# Design review: an antibody Fv against a bacterial DUF433 domain-containing protein

Target, a DUF433 domain-containing protein from bacteria: MRDKELLERITIDSRVMARKPVIRGTWLTAEYILNLLANGATKEEILEEYKGFTQEDICACILFASKALRKRH

Starting Fv: VH: QVQLQQSGAELMKPGASVKISCKATGYTFGEFWMEWVKQRPGHGLEWIGEISPRKGFIHYNEKFKGKATFTADKSSNTAYMQLSSLTSEDSAVYYCARDETRRGEYYDYWGQGTSVTVSS VL: DIKMTQSPSSMYASLGERVTITCKASQDISNGLNWFQQKPGKSPKTLIYRTSNLADGVPSRFSGSGSGQDYSLTISSLEYEDMGIYYCLQDYNDDETFGSGTKLEIK

None of these binders has been made or tested, and every structure and binding effect is a prediction.

## Round 1: H:Phe57 and L:Asn93

The edits are lysine in place of H:Phe57 in CDR-H2 and glycine in place of L:Asn93 in CDR-L3. H: and L: mark the binder's heavy and light chains, each numbered sequentially, and unprefixed residues belong to the target. The starting design has no reliable pose, so neither old residue has an identifiable partner.

Computationally, the edited binder compares unfavorably with the starting design, which remains the current lead. Its placement is also uncertain, leaving no contacts to explain the loss.

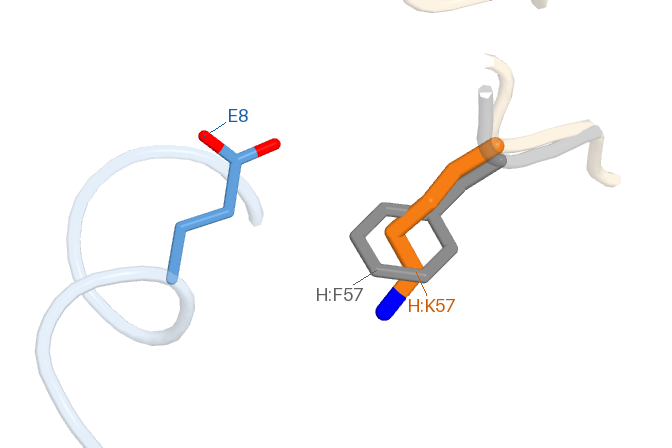
Lysine in place of H:Phe57 beside Glu8, with the old binder overlaid on the new pose, the old side chain gray, the new one orange and target residues blue. Only one of the repeated predictions is pictured each time, with dashes for its possible hydrogen bonds; the text goes by what most predictions agree on, which may be fewer bonds.

## Round 2: H:Asp99 and H:Gly104

CDR-H3 takes glutamate in place of H:Asp99 and glutamine in place of H:Gly104. Neither old residue can be assigned a contact.

The predicted change in binding is a decrease, and the current lead stands. Both edits add bulk to the loop, but the pose stays unresolved and neither can be singled out.

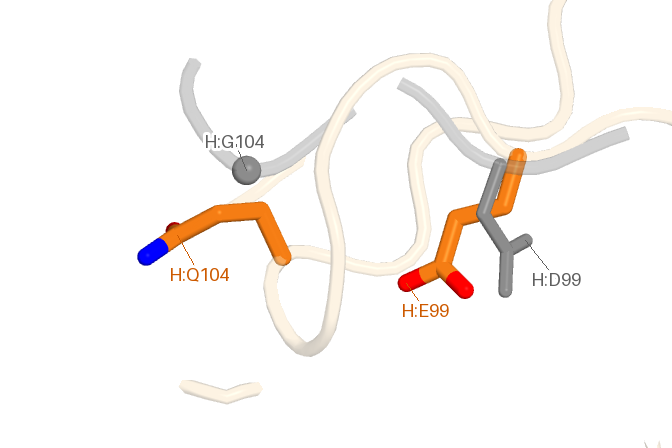
Glutamate in place of H:Asp99 and glutamine in place of H:Gly104, with the old binder overlaid on the new pose and no target residue near enough to draw.

## Round 3: L:Asp91

The edit is tryptophan in place of L:Asp91, a CDR-L3 residue whose contacts are so far unknown.

Versus the current lead, this variant is probably the weaker binder, and it is dropped. Trading a small acid for a large aromatic ring yields no dependable pose, so the structural cause is open.

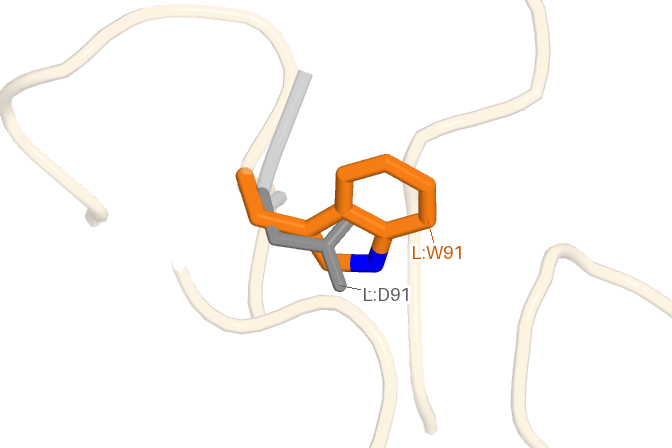
Tryptophan in place of L:Asp91, with the old binder overlaid on the new pose and no target residue within drawing range.

## Round 4: H:Thr101

CDR-H3 takes valine in place of H:Thr101, which likewise has no defined partner.

The valine binder is a stronger predicted hit and becomes the current lead. A credible pose emerges, with H:Val101 resting against Lys4, Glu5 and Glu8 on a helix near the target's N-terminus. Valine keeps threonine's branched shape but has a methyl where the hydroxyl was. It likely suits the hydrocarbon stems of these charged side chains, covering them without burying a polar group of its own.

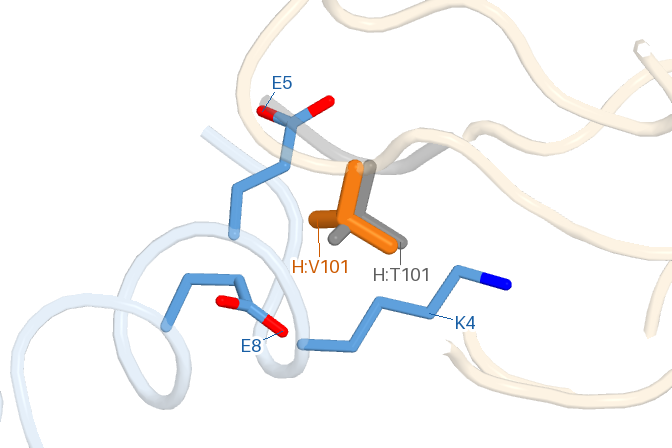
Valine in place of H:Thr101, shown with Lys4, Glu5 and Glu8.

## Round 5: H:Asp99 and L:Asn93

This round pairs glutamate in place of H:Asp99 with alanine in place of L:Asn93. In the current lead, H:Asp99 forms a salt bridge with Lys4, and the backbone of L:Asn93 hydrogen-bonds to Arg2.

In the computation, this binder compares very unfavorably with the current lead, and both edits are discarded. The pose is no longer trustworthy. Glutamate keeps the charge, so its extra length may misplace the carboxylate that meets Lys4. That would fit round 2, but neither round separates this edit from its companion.

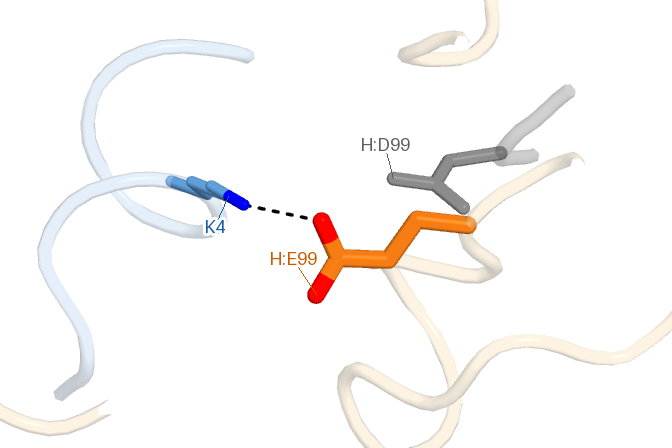
Glutamate in place of H:Asp99, shown with Lys4.

## Round 6: H:Lys55 and H:Gly104

The edits are phenylalanine in place of H:Lys55 in CDR-H2 and lysine in place of H:Gly104 in CDR-H3. H:Lys55 forms a salt bridge with Glu8, hydrogen-bonds to the Ile10 backbone and lies near the similarly charged Arg24, while its own backbone bonds to Lys71. H:Gly104 makes no lasting contact.

Predicted binding increases, and the pair enters the current lead. H:Phe55 nestles against Ile10, Ile12 and Phe64 and keeps the backbone bond to Lys71. H:Lys104 lies against Glu5 and forms a salt bridge with it. Nearby, H:Phe57 gains contact with Ala68, and H:Arg54 leaves Ile12 to pair with Glu8, which brings it close to Arg24.

An aromatic ring on a hydrophobic patch and a base beside an acid are both plausible gains, and the credit cannot be divided.

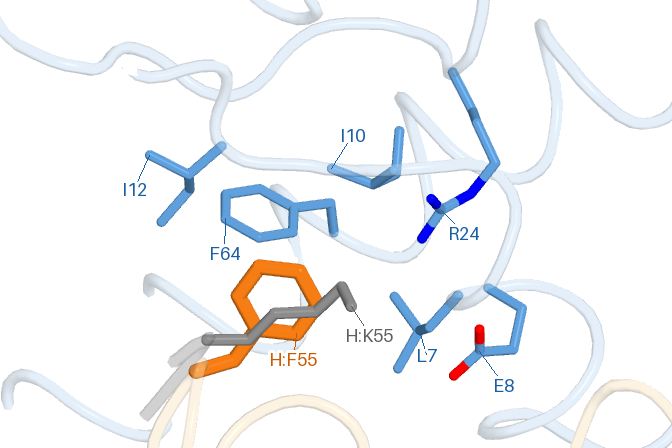
Phenylalanine in place of H:Lys55, shown with Leu7, Glu8, Ile10, Ile12, Arg24 and Phe64.

## Round 7: H:Glu31

CDR-H1 takes lysine in place of H:Glu31, which only grazes Glu8 and Arg24.

The lysine variant is probably a much weaker binder than the current lead and is set aside. H:Lys31 finds no stable partner, and packing is lost between H:Phe57 and Lys71, H:Arg102 and Arg24, and H:Lys104 and Glu5. A likely reason is crowded positive charge: H:Arg54 already sits near Arg24, and the edit turns a potentially offsetting acid into another base.

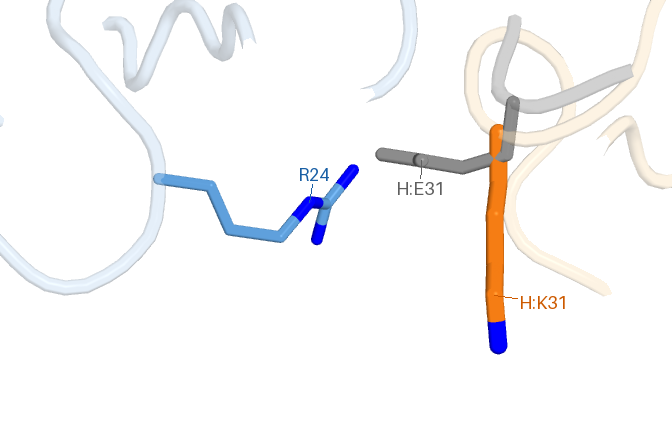
Lysine in place of H:Glu31, shown with Arg24.

## Round 8: H:Glu31, H:Arg54, H:Glu100 and L:Asp94

This round combines lysine in place of H:Glu31, glutamate in place of H:Arg54, aspartate in place of H:Glu100 and glutamate in place of L:Asp94. H:Glu31 brushes Glu8 and Arg24, H:Arg54 pairs with Glu8 close to Arg24, and H:Glu100 has no consistent contact. L:Asp94, in CDR-L3, forms a salt bridge with Arg2 and lies against Asp3 despite their shared charge.

The combination is predicted to be a stronger hit, and all four edits pass into the current lead. H:Lys31 and H:Glu54 both hydrogen-bond to Thr11, and H:Glu54 also bonds to the Ile12 backbone. L:Glu94 keeps the aspartate's interactions, adding packing against Arg2 and a hydrogen bond to the Asp3 backbone. H:Asp100 stays unengaged. The H:His59 hydrogen bond to Lys67 and the H:Tyr106 contact with Arg2 disappear.

The lysine that is costly alone is accommodated here, perhaps because replacing H:Arg54 with an acid relieves the positive crowding near Arg24. No edit's individual contribution to the gain is established.

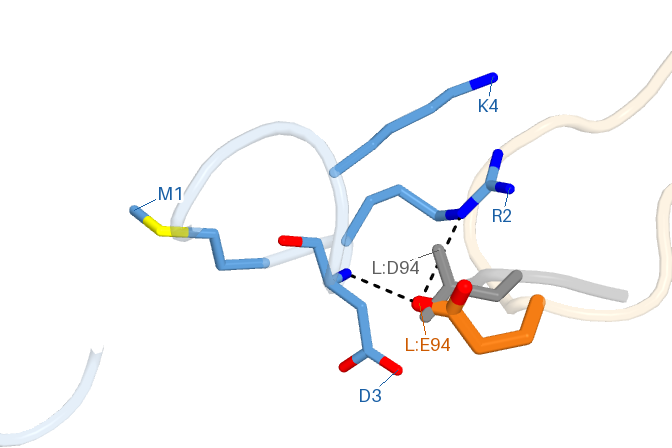
Glutamate in place of L:Asp94, shown with Met1, Arg2, Asp3 and Lys4.

## Round 9: H:Val101, H:Arg102, L:Asp91 and L:Asn93

The edits are glycine in place of H:Val101, lysine in place of H:Arg102, glutamate in place of L:Asp91 and glycine in place of L:Asn93. H:Val101 covers Lys4, Glu5 and Glu8. H:Arg102 forms a salt bridge with Glu8 and lies against both it and the positively charged Arg24. Both light-chain residues hydrogen-bond to Arg2 through their backbones.

Computationally, this binder falls far short of the current lead and is not kept. It has no reliable pose. Given round 4, removing the valine side chain is the leading suspect, although the other edits could contribute and the added glycines may loosen both loops.

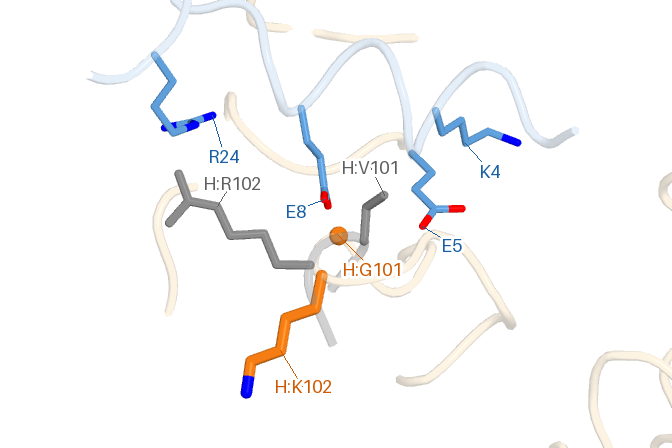
Lysine in place of H:Arg102 and glycine in place of H:Val101, shown with Lys4, Glu5, Glu8 and Arg24.

## Round 10: L:Asn93 and L:Glu96

CDR-L3 takes glycine in place of L:Asn93 and aspartate in place of L:Glu96. The asparagine's backbone bonds to Arg2, while the glutamate lies against Arg2 and forms salt bridges with Arg2 and Lys4.

Predicted binding decreases, so the current lead is unchanged. L:Gly93 preserves the backbone bond, but L:Asp96 retains only the salt bridge to Arg2. H:Glu50 also loses its bridge to Arg2, L:Glu94 its packing on Arg2, and H:Tyr106 its packing on Glu5. The shorter acid seems unable to span Arg2 and Lys4, though greater flexibility from the glycine may share the blame.

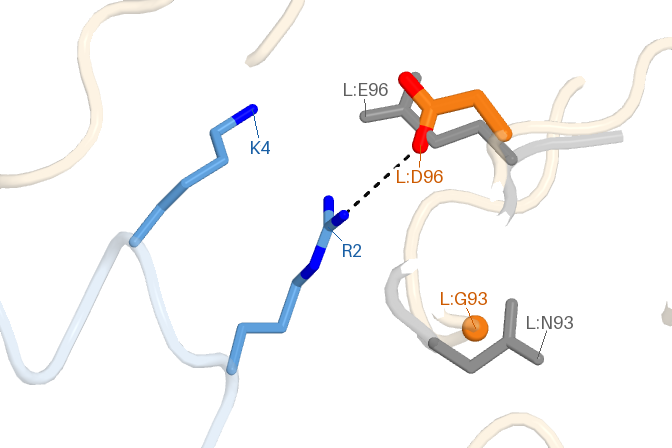
Aspartate in place of L:Glu96 and glycine in place of L:Asn93, shown with Arg2 and Lys4.

## Round 11: H:Gly56

The edit is arginine in place of H:Gly56, a CDR-H2 residue in marginal contact with Lys71.

This variant is probably about as good a binder as the current lead, which keeps its glycine. H:Arg56 also just skims Lys71, and H:Glu54 picks up packing against Ile12. The position appears to lie at the rim, where a long charged side chain can remain in solvent.

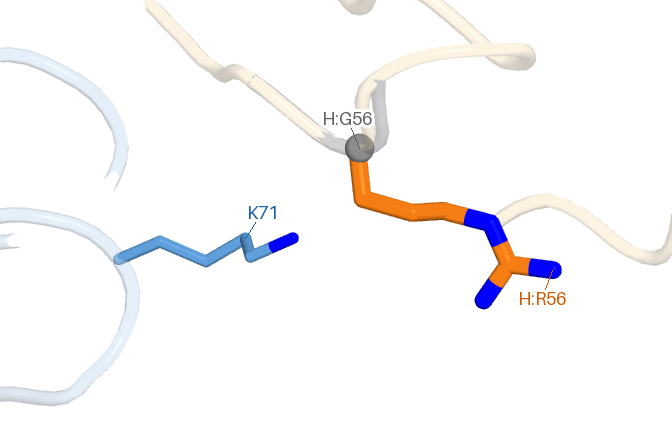
Arginine in place of H:Gly56, shown with Lys71.

## Round 12: H:Phe57 and H:Tyr106

The edits are leucine in place of H:Phe57 and phenylalanine in place of H:Tyr106. H:Phe57 spreads across Leu7 and the helical residues Phe64, Lys67, Ala68 and Lys71. H:Tyr106, in CDR-H3, lies against Lys4 and Glu5 and hydrogen-bonds to Glu5.

The edited binder is a weaker predicted hit than the current lead, and neither edit is retained. H:Leu57 reaches only Lys67. H:Phe106 keeps its packing but, lacking the hydroxyl, loses the hydrogen bond. H:Lys31 gains a bond to the Ile12 backbone, while the H:Phe55 backbone bond to Lys71 goes, along with packing of H:Arg102 on Glu8 and H:Lys104 on Glu5. Either edit could account for the decline.

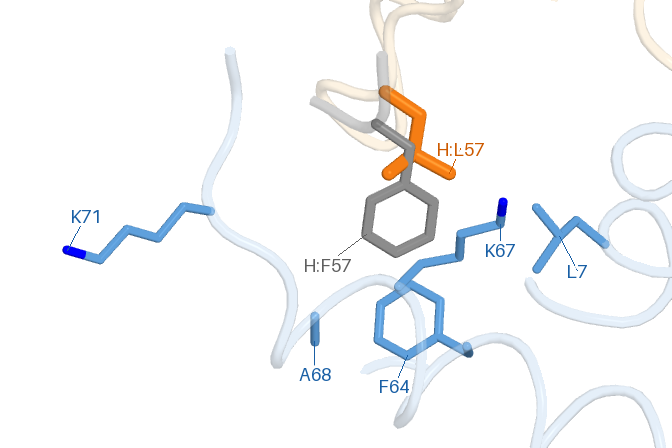
Leucine in place of H:Phe57, shown with Leu7, Phe64, Lys67, Ala68 and Lys71.

## Round 13: H:Trp33

CDR-H1 takes phenylalanine in place of H:Trp33, which rests against Lys4.

The modelled binding compares unfavorably with that of the current lead, so tryptophan stays. H:Phe33 still touches Lys4, but H:Arg102 loses its packing against Glu8 and Arg24. The contact at the edited position does not explain the result, though the larger indole may help support CDR-H3.

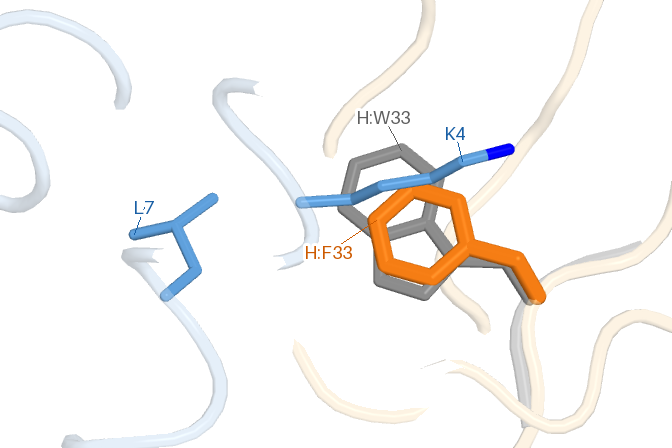
Phenylalanine in place of H:Trp33, shown with Lys4 and Leu7.

## Round 14: H:Phe57

Leucine in place of H:Phe57 is now the only edit. The phenylalanine contacts Leu7, Phe64, Lys67, Ala68 and Lys71.

The computed effect on binding is a decrease, and the current lead holds. Leucine again touches only Lys67, and H:Arg102 no longer packs against Arg24. This edit is therefore unfavorable even with H:Tyr106 intact. Hydrophobicity alone seems insufficient here, probably because a broad, flat ring covers surface that leucine cannot.

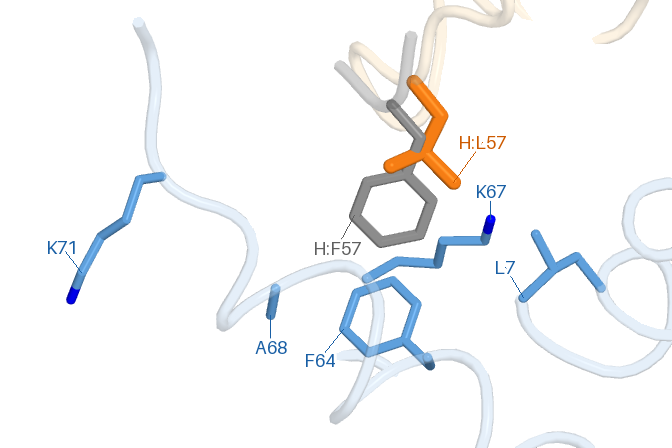
Leucine in place of H:Phe57 as a single edit, shown with Leu7, Phe64, Lys67, Ala68 and Lys71.

## Round 15: H:Gly56 and H:Phe57

Alanine in place of H:Gly56 accompanies leucine in place of H:Phe57. The glycine sits at the edge of Lys71, and the phenylalanine spans Leu7 and the helix from Phe64 to Lys71.

Against the current lead, this variant is probably the weaker binder, and it is not carried forward. H:Ala56 remains peripheral, H:Leu57 touches Lys67 and Lys71, and H:Phe55 gains contact with Leu7. These adjustments apparently cannot replace the missing ring.

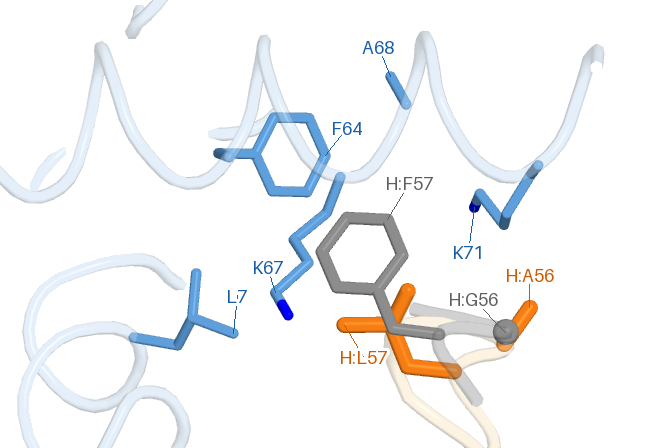
Leucine in place of H:Phe57 and alanine in place of H:Gly56, shown with Leu7, Phe64, Lys67, Ala68 and Lys71.

## Round 16: L:Asp91

The edit is asparagine in place of L:Asp91, whose backbone hydrogen-bonds to Arg2.

The asparagine binder is predicted to be a comparable hit, and the current lead is retained. The backbone bond survives, although packing of H:Phe57 on Lys71 and H:Arg102 on Glu8 lapses. A main-chain contact likely explains why the charge is dispensable when size is preserved. Round 3 cautions against extending that tolerance to bulky residues.

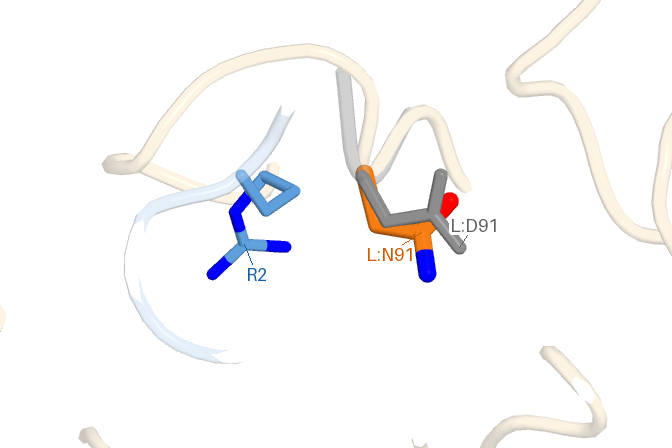
Asparagine in place of L:Asp91, shown with Arg2.

## Round 17: H:Lys104

CDR-H3 takes arginine in place of H:Lys104, which in the current lead lies against Glu5 without a salt bridge.

Computationally, the arginine binder is on a par with the current lead, so lysine stays. H:Arg104 keeps the packing and adds a salt bridge to Glu5. The extra interaction brings no clear benefit, possibly because an ion pair accessible to water contributes little.

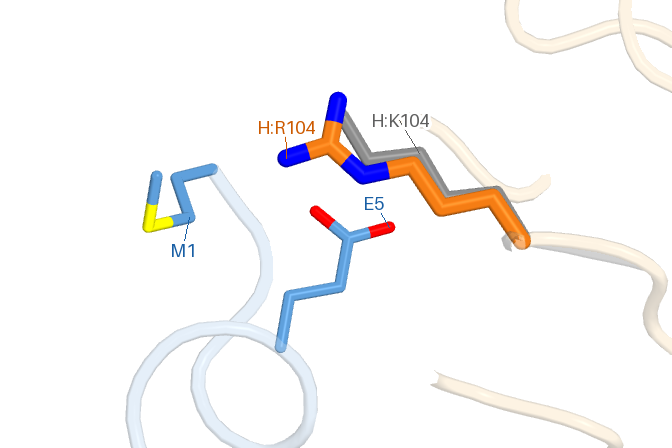
Arginine in place of H:Lys104, shown with Met1 and Glu5.

## The best design

The best design overall is the current lead from round 8: VH: QVQLQQSGAELMKPGASVKISCKATGYTFGKFWMEWVKQRPGHGLEWIGEISPEFGFIHYNEKFKGKATFTADKSSNTAYMQLSSLTSEDSAVYYCARDDVRRKEYYDYWGQGTSVTVSS VL: DIKMTQSPSSMYASLGERVTITCKASQDISNGLNWFQQKPGKSPKTLIYRTSNLADGVPSRFSGSGSGQDYSLTISSLEYEDMGIYYCLQDYNEDETFGSGTKLEIK

It carries H:Val101 from round 4, H:Phe55 and H:Lys104 from round 6, and H:Lys31, H:Glu54, H:Asp100 and L:Glu94 from round 8. Its predicted binding is far better than that of the starting design, with moderate confidence in the modelled interface.

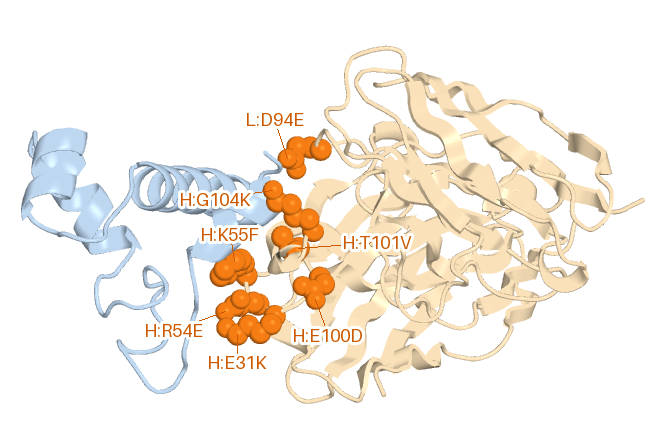
The whole final complex, with the target pale blue, the binder pale orange and side chains that differ from the start as orange spheres.

## What this target wants from a binder

The predictions favor acids around Arg2 and Lys4. H:Glu35 and H:Asp99 pair with Lys4, L:Glu94 with Arg2, and H:Glu50 and L:Glu96 with both. Length appears to matter, since variants with a longer acid at H:99 or a shorter one at L:96 fare worse, though always alongside another edit.

On the helix bearing Lys4, Glu5 and Glu8, the models favor a compact nonpolar valine at H:101, the clearest single gain, and tryptophan at H:33. H:Tyr106 and H:Arg102 supply polar partners for the glutamates, and lysine and arginine serve about equally at H:104.

The surface formed by Leu7, Ile10, Ile12 and the Phe64 helix is best covered, in these predictions, by phenylalanines at H:55 and H:57, with firmer evidence for H:57. Hydrogen-bonding side chains at H:31 and H:54 engage the Thr11 loop, while H:56 tolerates arginine and L:91 asparagine without a gain.

The predictions disfavor smaller side chains in place of H:Trp33 or H:Phe57, and lysine at H:31 while H:54 is still arginine. Tryptophan at L:91 also fares poorly, as does every combination that replaces L:Asn93 or removes the H:Val101 side chain.